Interviewer: Which residue stands out at this site?

Designer: An isoleucine on a loop of the target, a DUF1643 domain-containing protein from Bacillales. It offers a greasy handhold on a surface with many polar and charged groups. Every structure and outcome here is computed, and none is measured.

Interviewer: The target reads: MVDYVYAEQLKKEFKVVSSFYNQKVKGKLFQCRNHAYVIRKGNRLNHEVNATLILMNPGTSAPARKEAFVPTLIRELPICIPYIEAKPDPTQYQVMRLMKVKGWNRVSILNLSDLCAGNTEDFKKLIQAAEACGFHFHSIFTPEREKELQSQLSTANGPILLAWGTNEILETLAEQALEKLPSDRITGIQSTNKPFYYHINPILKQKQIELLTKIQEIV

The starting design, a 94-residue minibinder, reads: GFEYDDDYYDFQKFYMDVDDILDDVVEELKEALKELGGKPDSKKFQKFAEKNFKKNMKKITKIGKKKGYSAKVTRLAKQEFKEEFESILKGLAQ

The two are predicted to dock like this:
């Protein structure tokens, strides 16, 4: 049984850094995040990335400081976006709990899409808007972003935990991801409804504990 | 097993508001503890903590109404605040 660690304790031990950007296409502006790392503090000499998680999207992730610079790209690939400190979200607290159980120091977070949205319905609308205006490369798994994806994957030899959820709107994005990911490294709690994998942060705390127990056995 | 519904996403968003409130709570409790002699068991500090808790529980209720979250989601947010608040107090007592 895994003891539940509360967020204020997790904040003392871990930090999140993320690369945020805005993408402007045909007068429409999309808030995005292409990469995040969850990092155990005080571990500056060990740069090993212990695991990679692939989630649905960045959610409502934002810079820790309101005055932080977030670059605006104009129909450009997100190359060399600086990492800045970000406010952890509930899913990232669950990642920190997994990291405590596994003794991990650094985890990479990628997403099926870079589009920031707080729920699945808003995310669906943002995907449709992005596709319609020509921002089809909002996913790191598109052909245009192959070099970026391979750079991210090559920095780690550990498991790739798939946890993007089971919503049917994800089917195309999930299939693209599975085509690009090294099959010998992927793991997760797969839904009976391919190609979906359960998210790691259920709403009930007891379920979060049960899930951590299960996940630690497969990573 | 591990089902995710509409209340799930509403709670995730509401959690961010709760987390912002908790950041303020940590600073306010640390400041009060320092000004009251660093004694977390003191009657003065306990009274301050109780007032702080009640104030922020009301704030969470108001946020739930303003943003249109269900009674269930609001109860979950308040329970999360309570558990985190208690964890913060335990940490200050050490």
């Amino acid at each position: 049984m895994v003891d539940y660690v509360y967020a204020e304790q997790l904040k003392k031990e871990f930090k999140v850094v993320s690369s945020f950007y805005n993408q402007k296409v045909k007068g429409k502006l999309f808030q995005c995040r292409n990469h995040a790392y969850v990092i155990r503090k005080g571990n500056r000499l060990n740069h090993e990335v212990n695991a990679t998680l692939i989630l649905m999207n960045p959610g409502t992730s934002a810079p820790a400081r309101k005055e932080a610079f977030v670059p605006t790209l104009i129909r450009e690939l997100p190359i060399c976006i600086p990492y800045i400190e970000a406010k952890p979200d509930p899913t990232q607290y669950q990642v920190m709990r997994l990291m405590k159980v596994k003794g991990w120091n650094r985890v990479s977070i990628l997403n099926l899409s870079d589009l920031c949205a707080g729920n699945t319905e808003d995310f669906k609308k943002l995907i449709q808007a992005a596709e319609a205006c020509g921002f089809h490369f909002h996913s790191i798994f598109t052909p245009e972003r192959e070099k970026e994806l391979q750079s991210q994957l090559s920095t780690a030899n550990g498991p790739i935990l798939l946890a993007w959820g089971t919503n049917e709107i994800l089917e195309t994005l999930a299939e693209q991801a599975l085509e690009k990911l090294p099959s010998d490294r992927i793991t997760g709690i797969q839904s009976t409804n391919k190609p979906f994998y359960y998210h790691i942060n259920p709403i009930l705390k007891q379920k979060q504990i049960e899930l951590l127990t299960k996940i630690q056995e497969i990573v | 097993g591990f089902e995710y519904d509409d209340d799930y996403y509403d709670f995730q968003k509401f959690y961010m508001d709760v987390d912002d409130i908790l950041d303020d709570v940590v600073e306010e409790l640390k400041e009060a503890l320092k000004e009251l002699g660093g004694k977390p068991d003191s009657k003065k500090f306990q009274k301050f903590a109780e007032k702080n808790f009640k104030k922020n529980m009301k704030k969470i209720t108001k946020i739930g109404k303003k943003k249109g979250y269900s009674a269930k989601v609001t109860r979950l947010a308040k329970q999360e605040f309570k558990e985190e608040f208690e964890s913060i107090l335990k940490g200050l007592a050490q």

Binder F11, in helix 1, rests on that isoleucine, I203. Binder E84, in helix 3, lies against target Y6 and A7 and hydrogen-bonds to the backbone of A7 and E8. What does F11L+E84D do to predicted binding?

Designer: Negative, strongly. No reliable pose emerges. Both side chains shrink and may fall short of their partners, but this variant can't apportion blame.

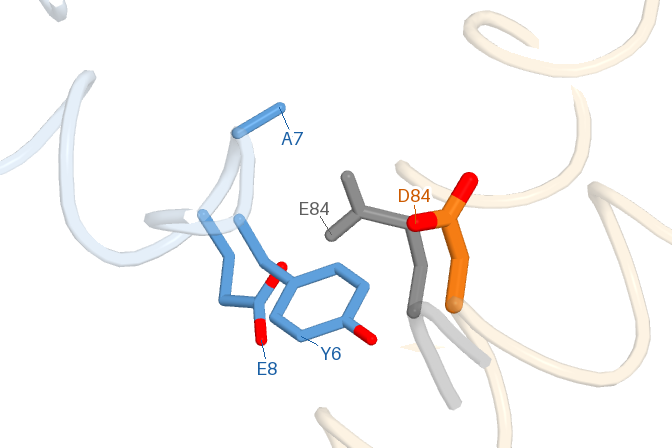
E84D beside target Y6, A7 and E8, with the old side chain gray, the new one orange and the target's residues blue. The close-ups each come from a single predicted structure, whose polar contacts are dashed; the description keeps to bonds found in a majority of the models.

Interviewer: True or false: E84V, replacing that same backbone-bonding glutamate, is predicted to bind less tightly than the current lead, still the starting design.

Designer: True. Valine touches target Y6 but has no carboxylate to accept backbone hydrogen bonds, which probably explains the loss.

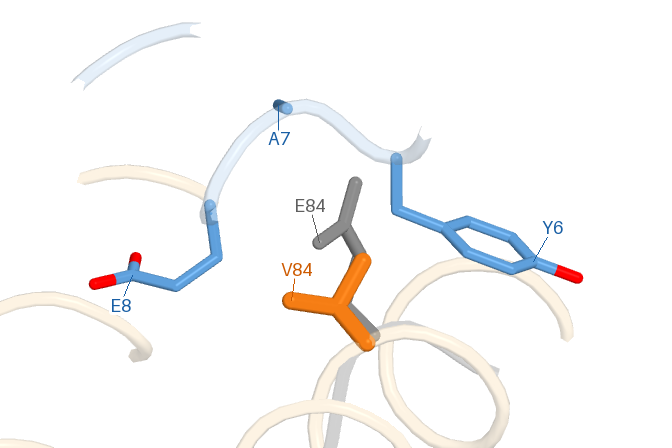
E84V with target Y6, A7 and E8.

Interviewer: Binder Y9 contacts target N119 and T120, binder D23 forms salt bridges with target K11 and K87, and binder S87 touches target Y6. Before I order Y9T+D23V+S87M, does it hurt?

Designer: Yes, predicted binding suffers badly, with no trustworthy placement. Losing the ring or the charge could each matter.

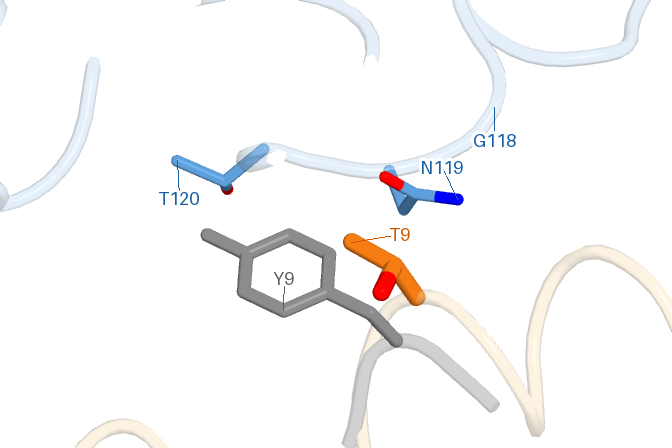
Y9T with target G118, N119 and T120.

Interviewer: Binder Y4, in the opening loop, leans on target H199 and bonds to its backbone. Binder M16 lies against target K87 and D89. Your word for Y4M+M16W?

Designer: Negative, by a wide predicted margin. The complex is too uncertain to read. Tryptophan may crowd a spot that suits flexible methionine, though neither swap is isolated.

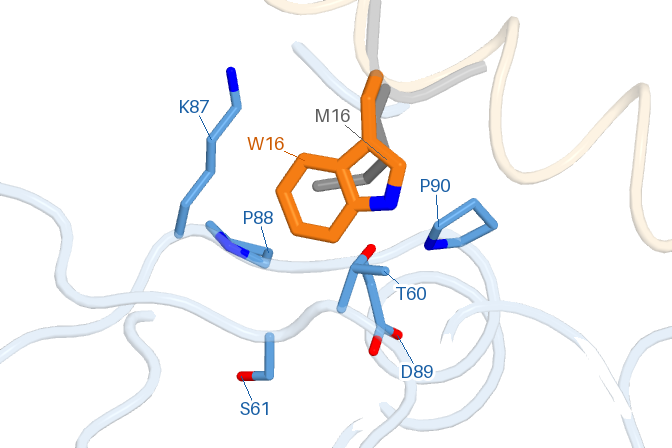
M16W near target T60, K87, P88, D89 and P90.

Interviewer: Binder E83 hydrogen-bonds to target Y6 and pairs with target K205. True or false: E83H weakens predicted binding.

Designer: True, and the pose becomes unreliable. Histidine is mostly uncharged, so it probably cannot replace the salt bridge.

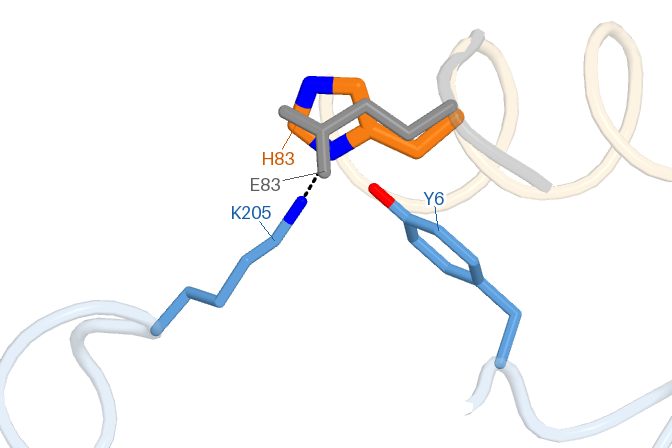
E83H with target Y6 and K205.

Interviewer: Would Y4E on its own, replacing the tyrosine against target H199, hurt?

Designer: No, it's predicted to help, and it becomes the current lead. The contacts don't explain why: the glutamate has no consistent partner here, and binder Y9 loses its hydrogen bond to target T120.

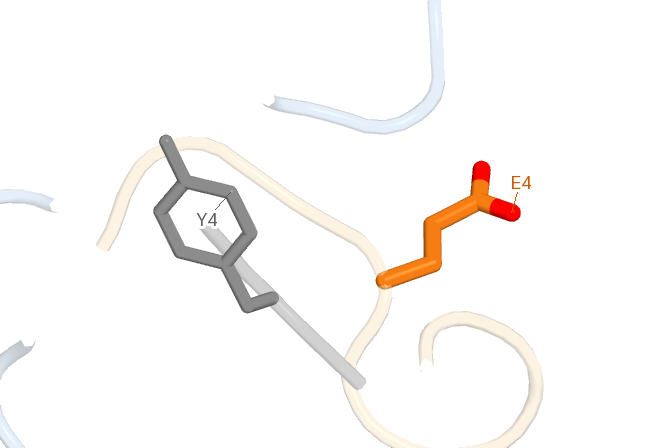
Y4E, with the old binder laid onto the new pose and no target residue near enough to draw.

Interviewer: Binder K13, in helix 1, touches target G118. The predicted effect of K13R?

Designer: Neutral. Arginine hydrogen-bonds to that glycine's backbone, but an exposed bond may gain little over one to water. The lead keeps lysine.

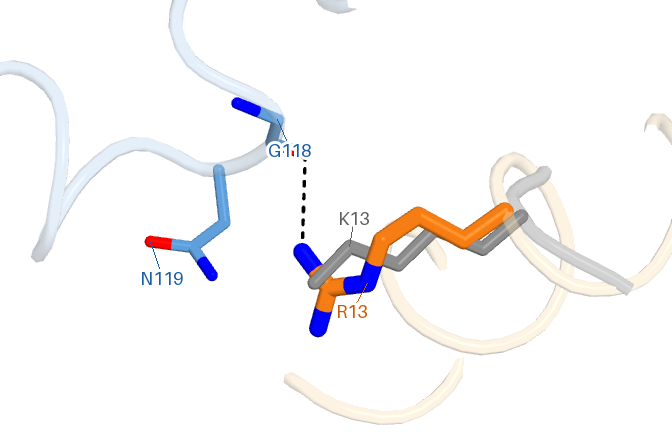
K13R with target G118 and N119.

Interviewer: Binder V26, farther along that helix, meets target E8. True or false: V26W binds less tightly in the prediction.

Designer: True. Tryptophan reaches target K12 as well as E8, but these charged neighbours may be poor company for a large ring.

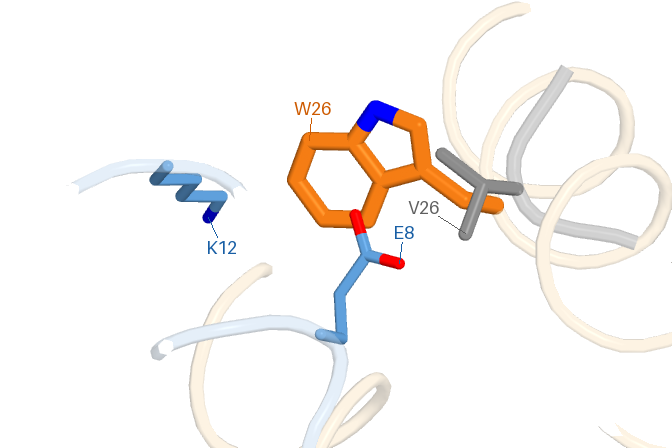
V26W with target E8 and K12.

Interviewer: Binder Y9 still sits on target N119 and T120, and binder Y15 on target P90 and Y93. Binder D19 bridges to target K11 and K87 and hydrogen-bonds to Y93. Is Y9L+Y15F+D19E a harmful order?

Designer: Yes, predicted binding drops sharply and no dependable pose remains. The swaps look mild, but together they remove hydroxyls and shift a well-connected charge. The culprit is unclear.

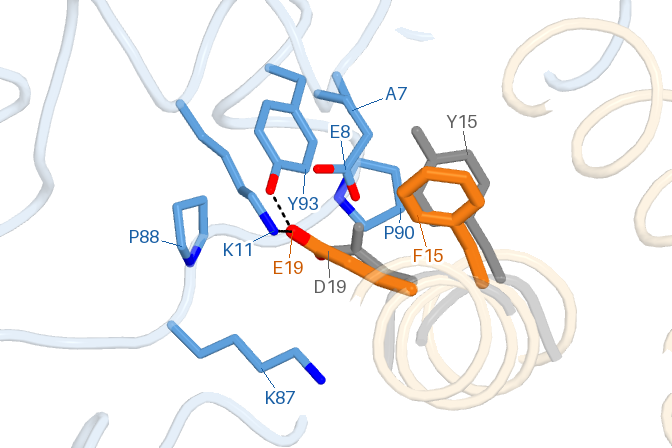
D19E and Y15F near target K11, K87, P90 and Y93.

Interviewer: Binder E3, in the opening loop, has no regular target partner. A verdict on E3D?

Designer: Neutral, as modelled. Aspartate keeps the charge and finds no partner either, so the lead stands.

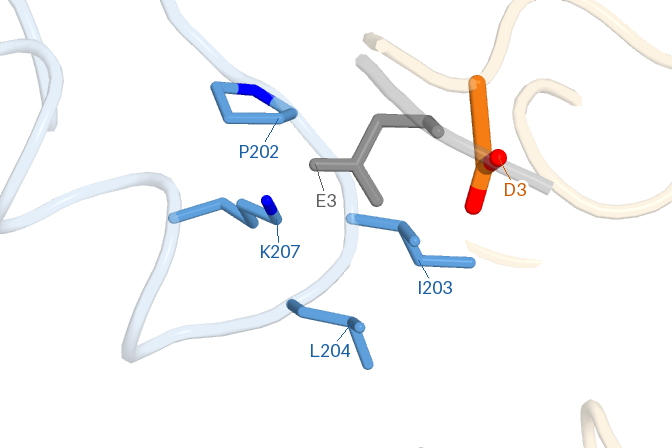
E3D with target P202, I203, L204 and K207.

Interviewer: Binder K72 and F85, in helix 3, also lack lasting target contacts. True or false: K72Y+F85I lowers predicted affinity.

Designer: False; it's predicted to bind more tightly, and both swaps join the lead. Y72 grazes target I203 and L204, while I85 stays off the interface. Extra cover for that greasy loop or altered packing within the binder might help, but such faint contact settles little.

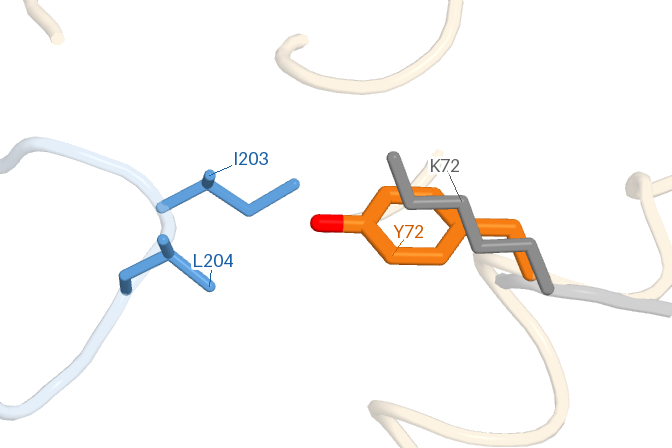
K72Y with target I203 and L204.

Interviewer: In this lead, binder E4 lies against target G165 and H199 and hydrogen-bonds to the backbone of T166. Does the reversal, E4Y, hurt?

Designer: Yes, predicted binding suffers. Tyrosine regains its bond to target H199, but the T166 bond goes, and binder Y8 slips off H199. Both directions favor glutamate, perhaps because it fits that stretch of backbone better.

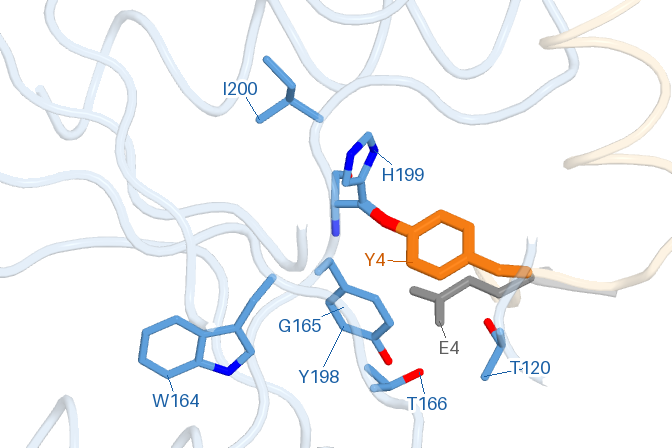
E4Y near target G165, T166, Y198 and H199.

Interviewer: Binder E84 still holds the backbone of target A7 and E8. What's the predicted effect of E84D alone?

Designer: Strongly negative, with no credible pose. The charge is unchanged, so reach probably matters: aspartate is one carbon shorter. This swap could by itself account for the F11L+E84D result.

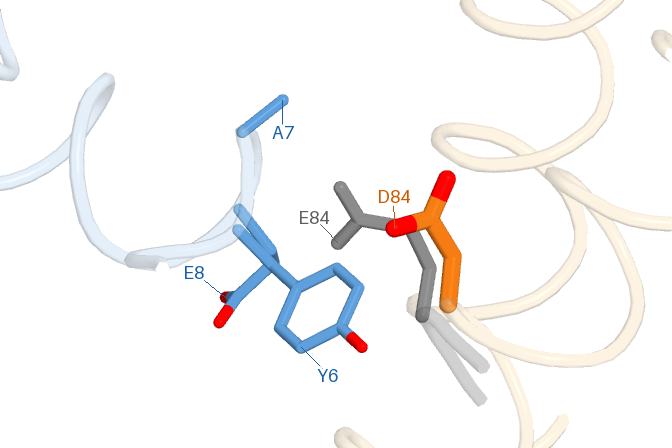
E84D with target Y6, A7 and E8.

Interviewer: Binder K13 now just brushes target G118 and N119, binder D20 pairs with target K87, and binder S87 touches target Y6. True or false: K13I+D20W+S87Y is expected to bind less tightly.

Designer: False; predicted binding improves, and all three enter the lead. I13 settles on target G118, and W20 lies against target A64 and K87. Y87 spreads over target Y6, E8 and Q9, hydrogen-bonding to Q9. Added buried surface plausibly outweighs the lost salt bridge, though the credit can't be divided.

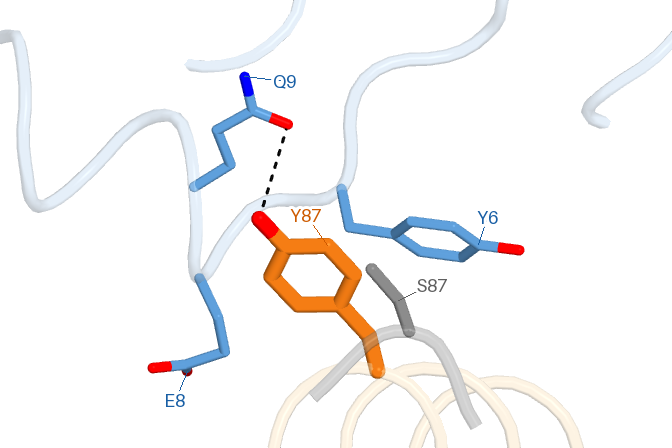
S87Y with target Y6, E8 and Q9.

Interviewer: With binder F11 on target I203 and binder W20 on target A64 and K87, would ordering F11V+W20D cost anything?

Designer: Yes, a great deal of predicted binding. Valine still touches I203 and aspartate restores the K87 salt bridge, but the A64 contact goes and binder Y15 leaves target Y93. Removing two large rings probably loosens helix 1.

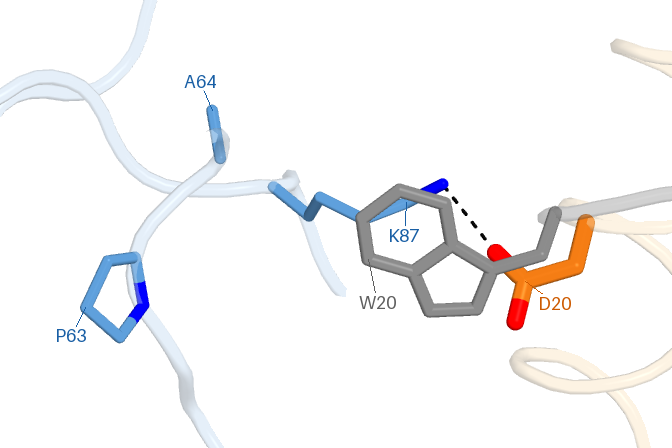
W20D with target P63, A64 and K87.

Interviewer: Y9G+F11V changes the binder rings on target N119 and T120 and on I203. In a word?

Designer: Negative, heavily, with no convincing predicted pose. Both swaps remove packing surface, and glycine may also destabilize the helix.

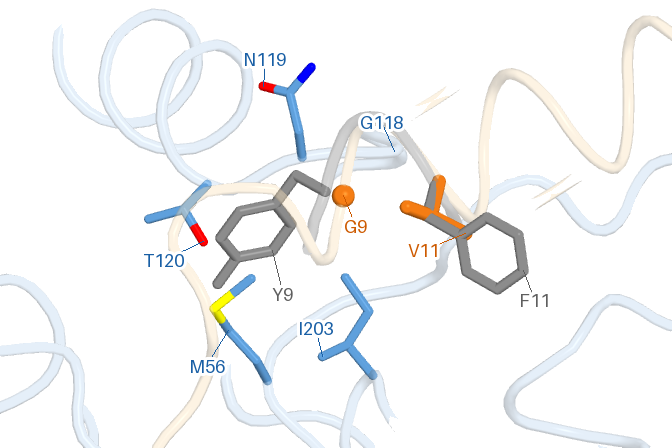
Y9G and F11V with target M56, G118, N119, T120 and I203.

Interviewer: Binder E4 bonds to target T166, and binder Y8 covers target H199 and I203. True or false: E4Q+Y8E weakens predicted binding.

Designer: True, greatly. Glutamine bonds to the backbone of target H199 instead, and the binder's new E8 touches only I203. Binder Q12 also loses its hydrogen bond to target N201. A charge against the isoleucine looks unfavorable, but either swap could contribute.

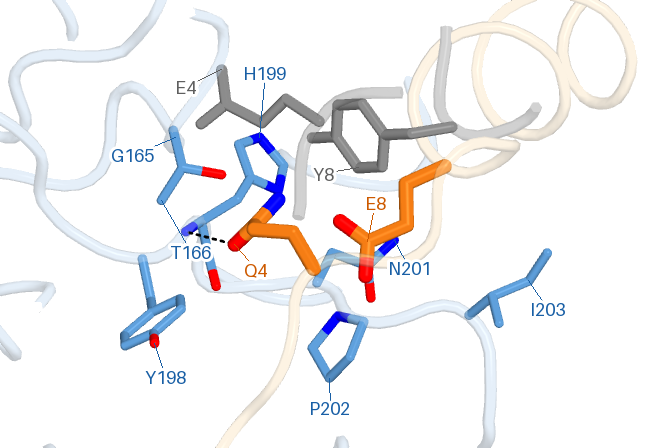
E4Q and Y8E near target G165, T166, H199 and I203, with the old binder laid onto the new pose.

Interviewer: Binder V18 has no steady target contact, W20 rests on target A64 and K87, and E83 pairs with target K205. Does V18A+W20D+E83D hurt?

Designer: Yes, predicted binding falls steeply. A18 stays clear of the target, and the new aspartates pair with K87 and K205. However, binder D19 loses target K11 and binder Q12 loses N201. Both variants that undo W20 fare badly, which suggests its value without isolating it.

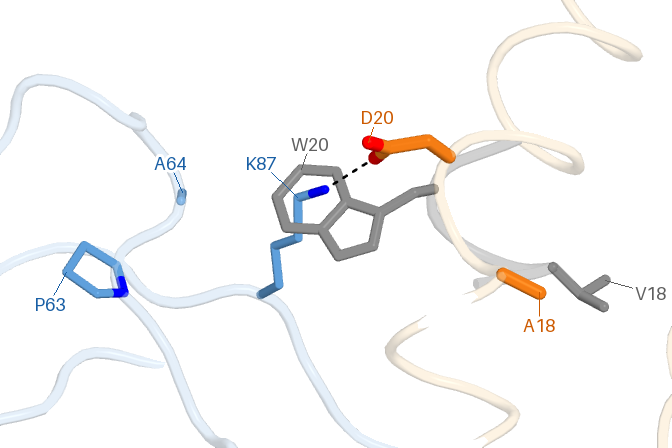
W20D and V18A with target P63, A64 and K87.

Interviewer: Which design comes out best overall?

Designer: The one carrying Y4E+K13I+D20W+K72Y+F85I+S87Y. Its modelled interface is confident, and it is predicted to bind far better than the start.

Its sequence is: GFEEDDDYYDFQIFYMDVDWILDDVVEELKEALKELGGKPDSKKFQKFAEKNFKKNMKKITKIGKKKGYSAYVTRLAKQEFKEEIEYILKGLAQ

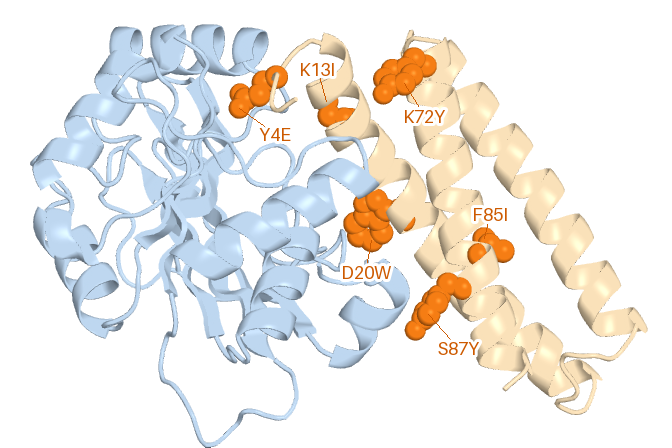
The whole final complex, with the target pale blue, the binder pale orange and the side chains that differ from the start as orange spheres.

Interviewer: So what does this target want from a binder?

Designer: The predictions favor glutamates at three binder positions: 84 for the backbone of target A7 and E8, 83 for target K205, and 4 beside target G165 and T166. Single swaps support each.

They also favor broad packing, with binder Y8, F11 and L76 around target I203, Y9 on N119 and T120, and Y15 on P90 and Y93. Binder W20 covers target A64 and K87, and binder Y87 spans target Y6, E8 and Q9. Binder D19 and D23 balance target K11 and K87. That evidence comes from modelled contacts and combined swaps, so it is less certain for any one residue.

The predictions argue against shortening E84 or removing its charge, putting histidine at 83 or tryptophan at 26, and trading the interface rings for small or charged side chains.